Designing a nanobody against a fungal N-terminal domain-containing protein

Target, a fungal N-terminal domain-containing protein from leotiomyceta: MSFGFSSGNFIAAIELANRIRKEFVNAPGQFKAISDEVRGLSITLQDIDINLSDHELNDQQQIRLQEISSSCRNVLNELEETARKYQVLEYKGGSLSIKAKRVWKRLNLEPEDIRKLRDRITSNVLLLSTFLGEISSQIITEAKRGIDQLNQKQNDQE

Starting nanobody, numbered sequentially along the chain: QVQLQESGGGLVQPGGSLRLSCAASGSTSDIYAMGWYRQVPGKERELVATIFSSGDEIFADSARGRFTISRGNAKNTVYLQMNNLKPEDTAVYYCWSKVYGYSRSSTWGQGTQVTVSS

Structure prediction before any mutation:
Amino acid sequence: MSFGFSSGNFIAAIELANRIRKEFVNAPGQFKAISDEVRGLSITLQDIDINLSDHELNDQQQIRLQEISSSCRNVLNELEETARKYQVLEYKGGSLSIKAKRVWKRLNLEPEDIRKLRDRITSNVLLLSTFLGEISSQIITEAKRGIDQLNQKQNDQE
Amino acid sequence: QVQLQESGGGLVQPGGSLRLSCAASGSTSDIYAMGWYRQVPGKERELVATIFSSGDEIFADSARGRFTISRGNAKNTVYLQMNNLKPEDTAVYYCWSKVYGYSRSSTWGQGTQVTVSS
Repeated sequence: MSFGFSSGNFIAAIELANRIRKEFVNAPGQFKAISDEVRGLSITLQDIDINLSDHELNDQQQIRLQEISSSCRNVLNELEETARKYQVLEYKGGSLSIKAKRVWKRLNLEPEDIRKLRDRITSNVLLLSTFLGEISSQIITEAKRGIDQLNQKQNDQE
Repeated sequence: QVQLQESGGGLVQPGGSLRLSCAASGSTSDIYAMGWYRQVPGKERELVATIFSSGDEIFADSARGRFTISRGNAKNTVYLQMNNLKPEDTAVYYCWSKVYGYSRSSTWGQGTQVTVSS
């Protein structure tokens, strides 16, 4: 299933990124970097959501954003599944109730699937940052055109 | 629909502290997140901190460990406590809010100047 972020869907992705970041905050050594890397992704998603939410994207820009956003959501979903894969339940409680919590497995080496996912996080941050930079430049150009049009209207009335 | 009123900026010496406030009014029941951006003249705006309606917080690298973000009792006011200020923190600080739903929902304050200088 493929879907991108529409202008209105960034909140769901930002919330997922923040939840994944928190899931990995206390992760052991080889997982520790993921929390910081997903924090970077969350900040980049927020940058796009906040700075572009009032801007009309053309069809081609919308398609590109949807493609990058789908890639971001895919890696976040895989990270959620990976957390489950590398955590185990720990049971604690008395005779009448047993409480379970997830704790991280002890691993000696970074698993290859984790390394690949980390690379995808940083690649998506780069793609999003590049996209935001392109659109921000366009926004500045369009603001200047709007100012020019207002000056033309002023001149016509005088 | 949502209106934001910022306060608390000013001039401070390096190592000093400031507390920024942002009060939201209007249709505030759907606010999903509030936070702060900053802009140095000639540079792109930079996210500083976000507080979500869940209470979760996130900080940019430049703010981690020095700034805290919090919400007032009514949850319509957000504070940014800035400690150990450096000249690099000199910027116009903008409060922003985002409501649940679709893309039209971002609101910005008018900005408050923070200047860190001896």

All structures and binding effects described here come from computer modelling and have not been measured.

1. In the binder's CDR2, D56 forms a salt bridge with target K22 and a hydrogen bond with target N18, while E57 has a backbone hydrogen bond with target R21. What follows from D to L at position 56 and E to N at position 57? Prediction: The pair is predicted to impair binding severely, so the starting design remains the current lead. No reliable binding pose emerges. Losing acidic groups beside basic target residues is a plausible cause, though neither substitution is tested alone.

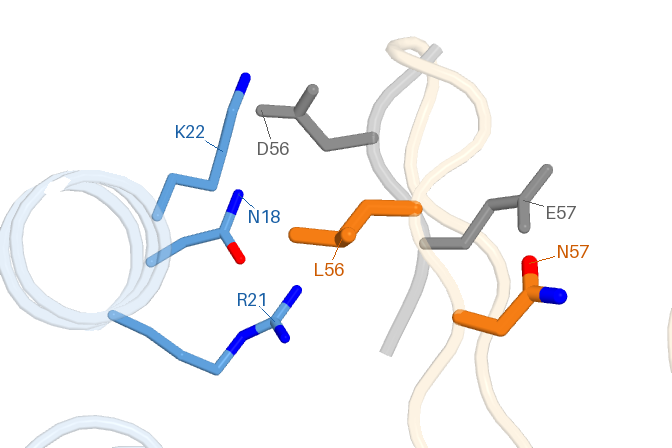
D to L at position 56 and E to N at position 57, with old side chains gray, new ones orange, and target N18, R21 and K22 blue. Here and below, any dashes link polar atoms that lie close in one sampled model; the description keeps to bonds found in a majority of the models.

2. In CDR3, G101 grazes target G8 and I11, and R104 grazes target S53 and D54. How does the binder fare with G to K at position 101 and R to G at position 104? Prediction: Predicted affinity is lower, and both are dropped. Binder K101 finds no lasting partner, while G104 makes a backbone hydrogen bond with target S7. The contacts do not explain the decline; moving a glycine may change the loop's shape.

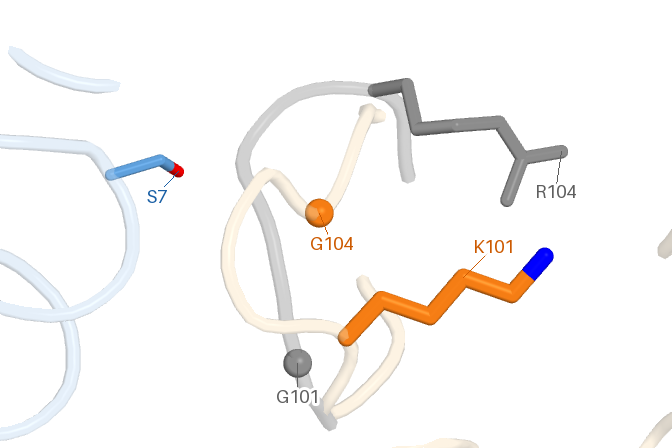
R to G at position 104 and G to K at position 101 near target S7, with the old binder overlaid on the new pose.

3. Binder K98 forms a salt bridge with target D49 and a hydrogen bond with target S53; binder Y102 has no stable contact, and R104 skims target S53 and D54. What about K to E at position 98, Y to F at position 102 and R to Y at position 104? Prediction: The set is predicted to be strongly deleterious and is discarded. The binder can no longer be placed with confidence. Repulsion between its E98 and target D49 is a reasonable suspect, but the other substitutions may contribute.

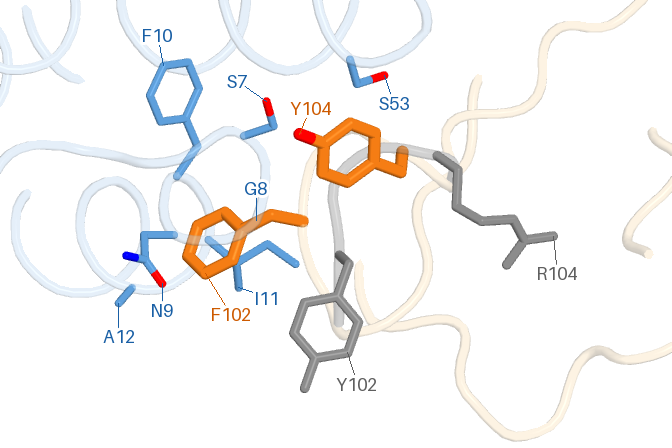
R to Y at position 104 and Y to F at position 102, overlaid on the earlier pose, with target S7 through A12 and S53.

4. I58 in CDR2 rests against target R39. What does removing one carbon, with I to V at position 58, do? Prediction: It is predicted to improve binding, and this variant becomes the current lead. Binder V58 lies against target I43. Elsewhere, binder F52 gains contact with target Q46, and binder K98 hydrogen-bonds to the backbone of target D49. The smaller hydrophobic side chain may let the surfaces settle together.

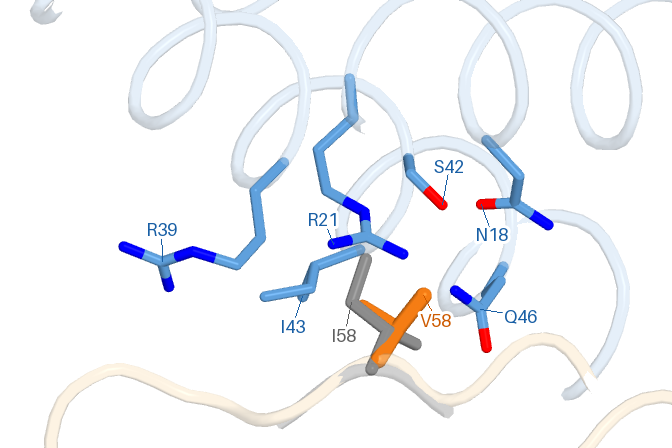
I to V at position 58, with target residues including R39, S42, I43 and Q46.

5. Y32 in CDR1 touches target I11. Does a larger ring, Y to W at position 32, make a difference? Prediction: The substitution is predicted to be neutral, so the current lead stands. Binder W32 covers target I11, I14 and E15 and hydrogen-bonds to that glutamate, while binder K98 reaches target I11. Losses may offset these gains: binder Y37 and K98 give up hydrogen bonds to target N51 and D49, respectively, and binder L47 leaves target Q46.

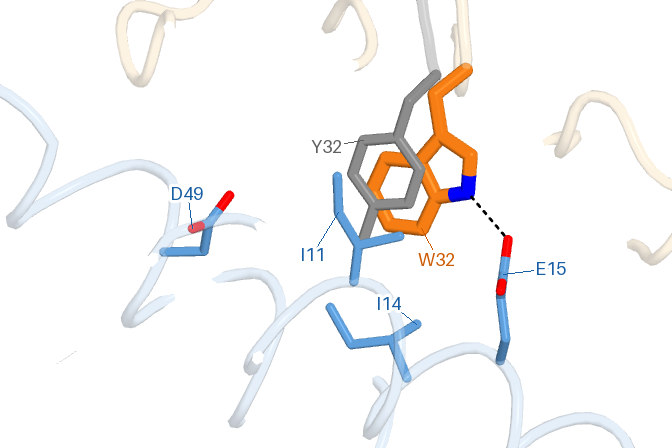
Y to W at position 32, with target I11, I14, E15 and D49.

6. Binder Y32 touches target I11, binder K98 pairs with target D49, and binder S103 brushes target F5 and S53. What comes of combining Y to W at position 32, K to R at position 98 and S to R at position 103? Prediction: Predicted affinity is higher, and all three enter the current lead. W32 makes the same contacts as in step 5. R98 keeps the salt bridge and also reaches target I11 and S7, R103 has no regular partner, and binder Y37 loses its bond to target N51. Since W32 alone is predicted to be neutral, the longer reach of R98 may matter, but its effect is not isolated.

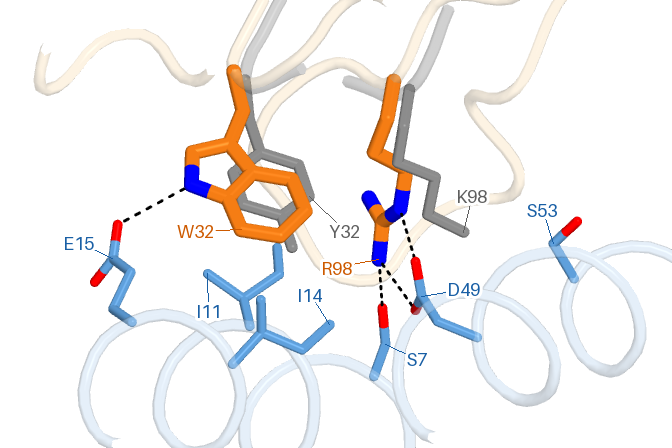
Y to W at position 32 and K to R at position 98, with target residues including S7, I11, E15 and D49.

7. Binder F59 and G101 make backbone hydrogen bonds with target R39 and S7, respectively. What happens with F to H at position 59 and G to F at position 101? Prediction: Together they are predicted to impair binding, and neither is kept. H59 preserves its backbone bond, whereas F101 only brushes target S7. That lost bond suggests, without proving, that bulk at position 101 is the problem.

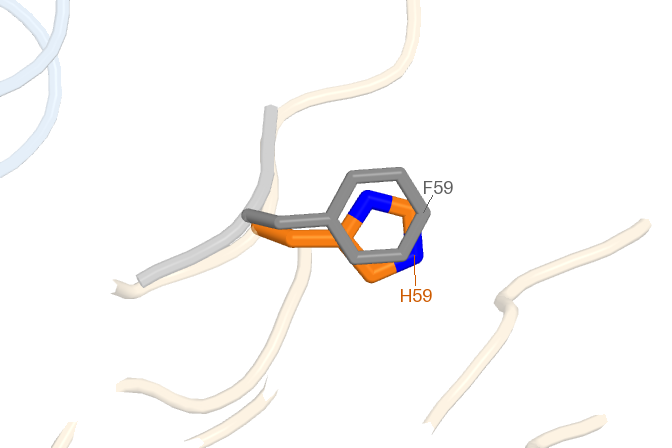
F to H at position 59, with no target residue near enough to be drawn.

8. In CDR3, Y100 lightly touches target I11 and E15, and S106 lightly touches target I50 and S53. How do Y to M at position 100 and S to D at position 106 play out? Prediction: Predicted affinity is much lower, and the current lead is unchanged. No dependable pose is found. An aspartate near hydrophobic target I50 and acidic target D49 could be costly, as could losing the tyrosine ring.

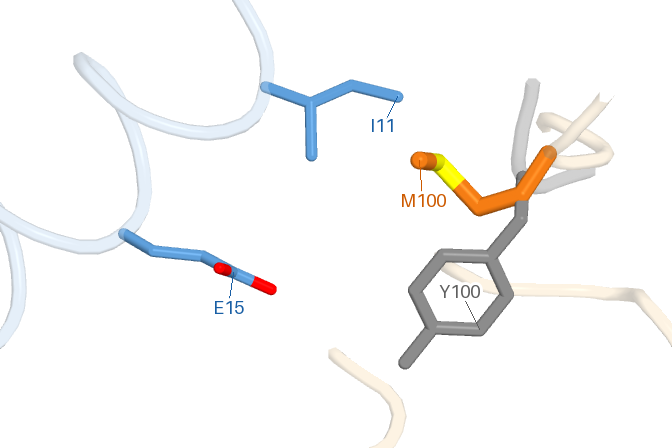
Y to M at position 100, overlaid on the earlier pose, with target I11 and E15.

9. Binder Y102 lies against G8 in a target loop. What is the effect of Y to T at position 102? Prediction: Predicted affinity is about the same, and tyrosine stays. T102 makes a backbone hydrogen bond with target S7, which may compensate for the ring's contact.

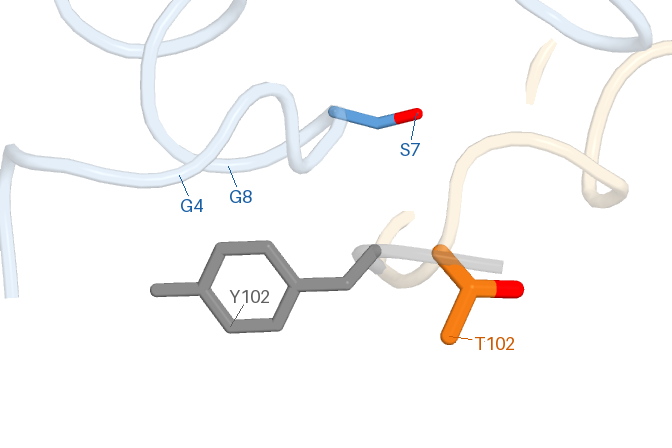
Y to T at position 102, with target G4, S7 and G8.

10. Binder W96 presses against target I50, and binder G101 has its backbone bond with target S7. Where do W to L at position 96 and G to Y at position 101 take the design? Prediction: This pair is predicted to be strongly deleterious and is set aside. L96 still meets target I50, but Y101 holds no contact. Binder W32 loses its bond to target E15, binder R98 shifts from target I11 to Q46 and I50, and binder Y100 moves onto target I11. The pattern suggests an unfavorable rearrangement of CDR3.

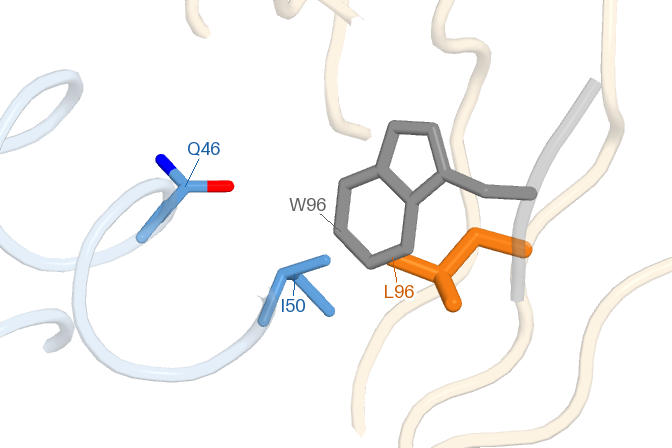
W to L at position 96, with target Q46 and I50.

11. Binder V99 grazes target I11, and binder S106 grazes target I50 and S53. What results from V to L at position 99 and S to V at position 106? Prediction: The pair is predicted to be beneficial and joins the current lead. L99 still only skims target I11, but V106 and binder R98 now sit against target I50. Binder Y37 regains its bond to target N51, while binder R104 leaves target S53. Fuller hydrophobic cover of target I50 is a likely reason, although a role for L99 cannot be excluded.

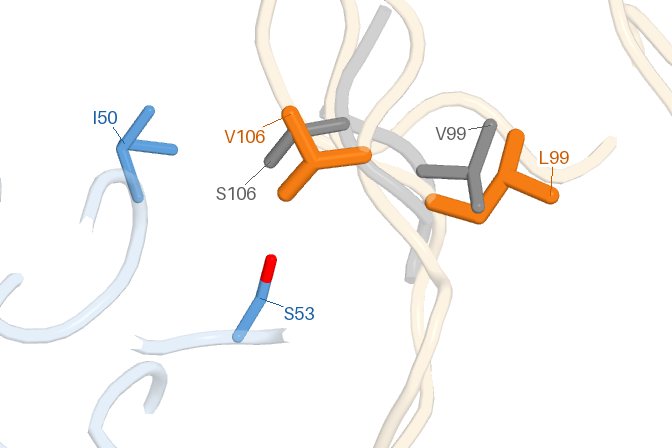
S to V at position 106 and V to L at position 99, with target I50 and S53.

12. Binder Y102 now rests on target N9. What does Y to T at position 102 do in this setting? Prediction: It is again predicted to be neutral and is not adopted. T102 makes only glancing contact with target S6, S7 and G8, so the ring's packing appears to be worth little.

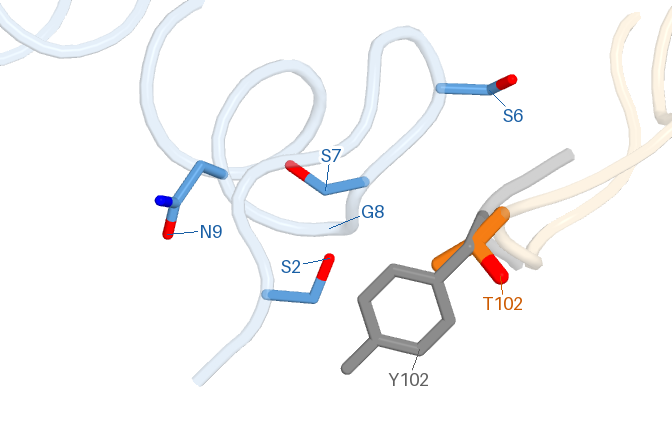
Y to T at position 102, with target S2 and S6 through N9.

13. Valine resembles threonine in shape but has no hydroxyl group. With binder Y102 still against target N9, what about Y to V at position 102? Prediction: Predicted affinity is essentially unchanged, as is the current lead. V102 keeps the contact with target N9, which suggests that a small nonpolar side chain serves about as well as the ring.

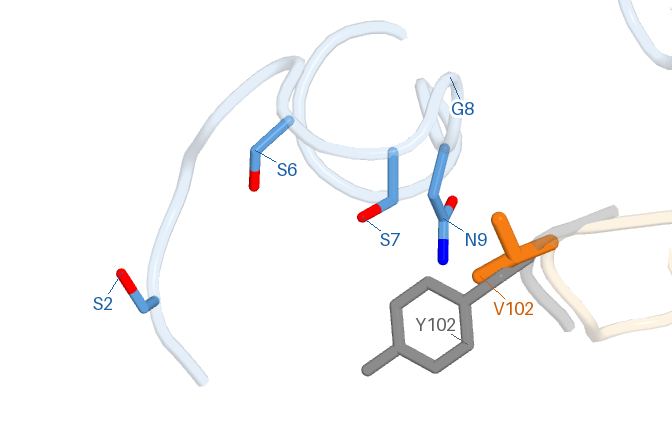
Y to V at position 102, with target S2 and S6 through N9.

14. Binder W96 is among the side chains surrounding target I50. What does W to L at position 96 do by itself? Prediction: It is predicted to impair binding, so tryptophan is retained. L96 still touches target I50, but binder Y37 and R45 lose their hydrogen bonds to target N51, and binder L47 loses contact with target Q46. The large ring may keep the neighboring framework seated, which would also explain part of step 10.

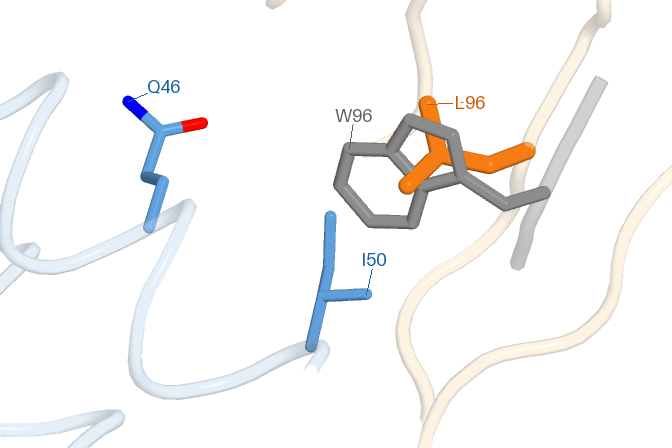
W to L at position 96, beside target Q46 and I50.

15. F52 in CDR2 lies across target I14, N18 and Q46. Binder L99 and G101 both brush target I11, and the glycine also skims target G8 and N9. What follows from F to L at position 52, L to V at position 99 and G to L at position 101? Prediction: The trio is predicted to be deleterious and is not carried forward. L52 only grazes target E15 and N18, V99 and L101 have no lasting contacts, and binder R98 comes off target I50. Lost aromatic packing may be responsible, but so may either CDR3 substitution.

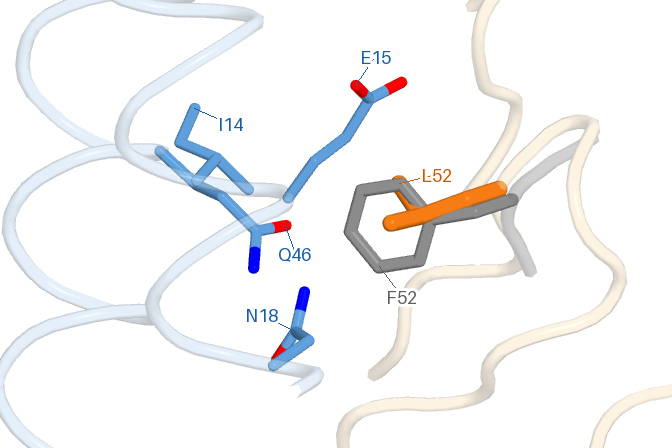
F to L at position 52, with target I14, E15, N18 and Q46.

16. Binder Y102 contacts target N9. What happens when Y to P at position 102 constrains the backbone there? Prediction: The substitution is predicted to be neutral, and the current lead keeps its tyrosine. P102 makes no persistent contact, a further sign that this side chain contributes little.

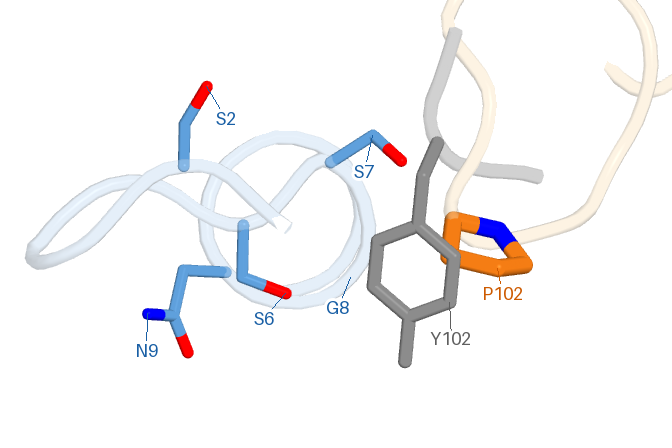
Y to P at position 102, with target S2 and S6 through N9.

The best design overall is the one from step 11, carrying W32, V58, R98, L99, R103 and V106. Its predicted binding is far better than that of the starting design, and its interface is modelled with confidence.

Final nanobody: QVQLQESGGGLVQPGGSLRLSCAASGSTSDIWAMGWYRQVPGKERELVATIFSSGDEVFADSARGRFTISRGNAKNTVYLQMNNLKPEDTAVYYCWSRLYGYRRSVTWGQGTQVTVSS

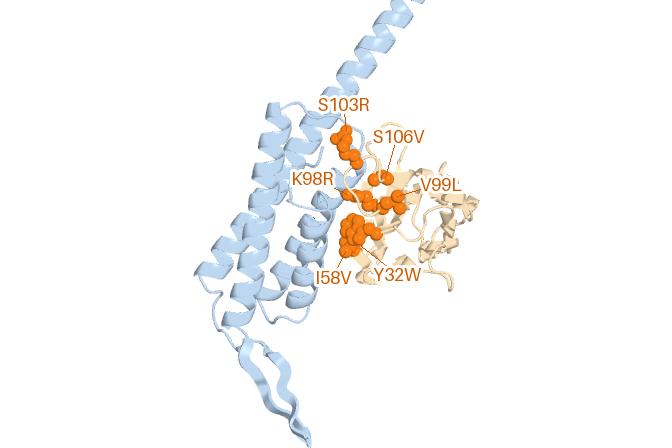
The whole final complex, with the target pale blue, the binder pale orange and the side chains that differ from the start as orange spheres.

For this target, the predictions favor a hydrophobic enclosure of its I50, built from binder Y37, W96, V106 and W108, with tryptophan preferred to leucine at position 96. Binder Y37, R45 and T50 add hydrogen bonds to the nearby target residues Q46, D47 and N51. Valine is favored over isoleucine at binder position 58, against target I43. Aromatic rings at binder positions 32 and 52 cover the target helix around I11 and I14, although W32 alone offers no predicted gain over tyrosine.

The favored designs also match charges: binder R98 with target D49, binder D56 with target K22, and the untested binder D61 and R64 with target R39 and D36. Binder position 102 tolerates threonine, valine and proline. Judging only from combined substitutions, the predictions advise against removing the acids at binder positions 56 and 57, placing an acid at 98 or 106, giving up the ring at 52, or replacing G101 with a large residue.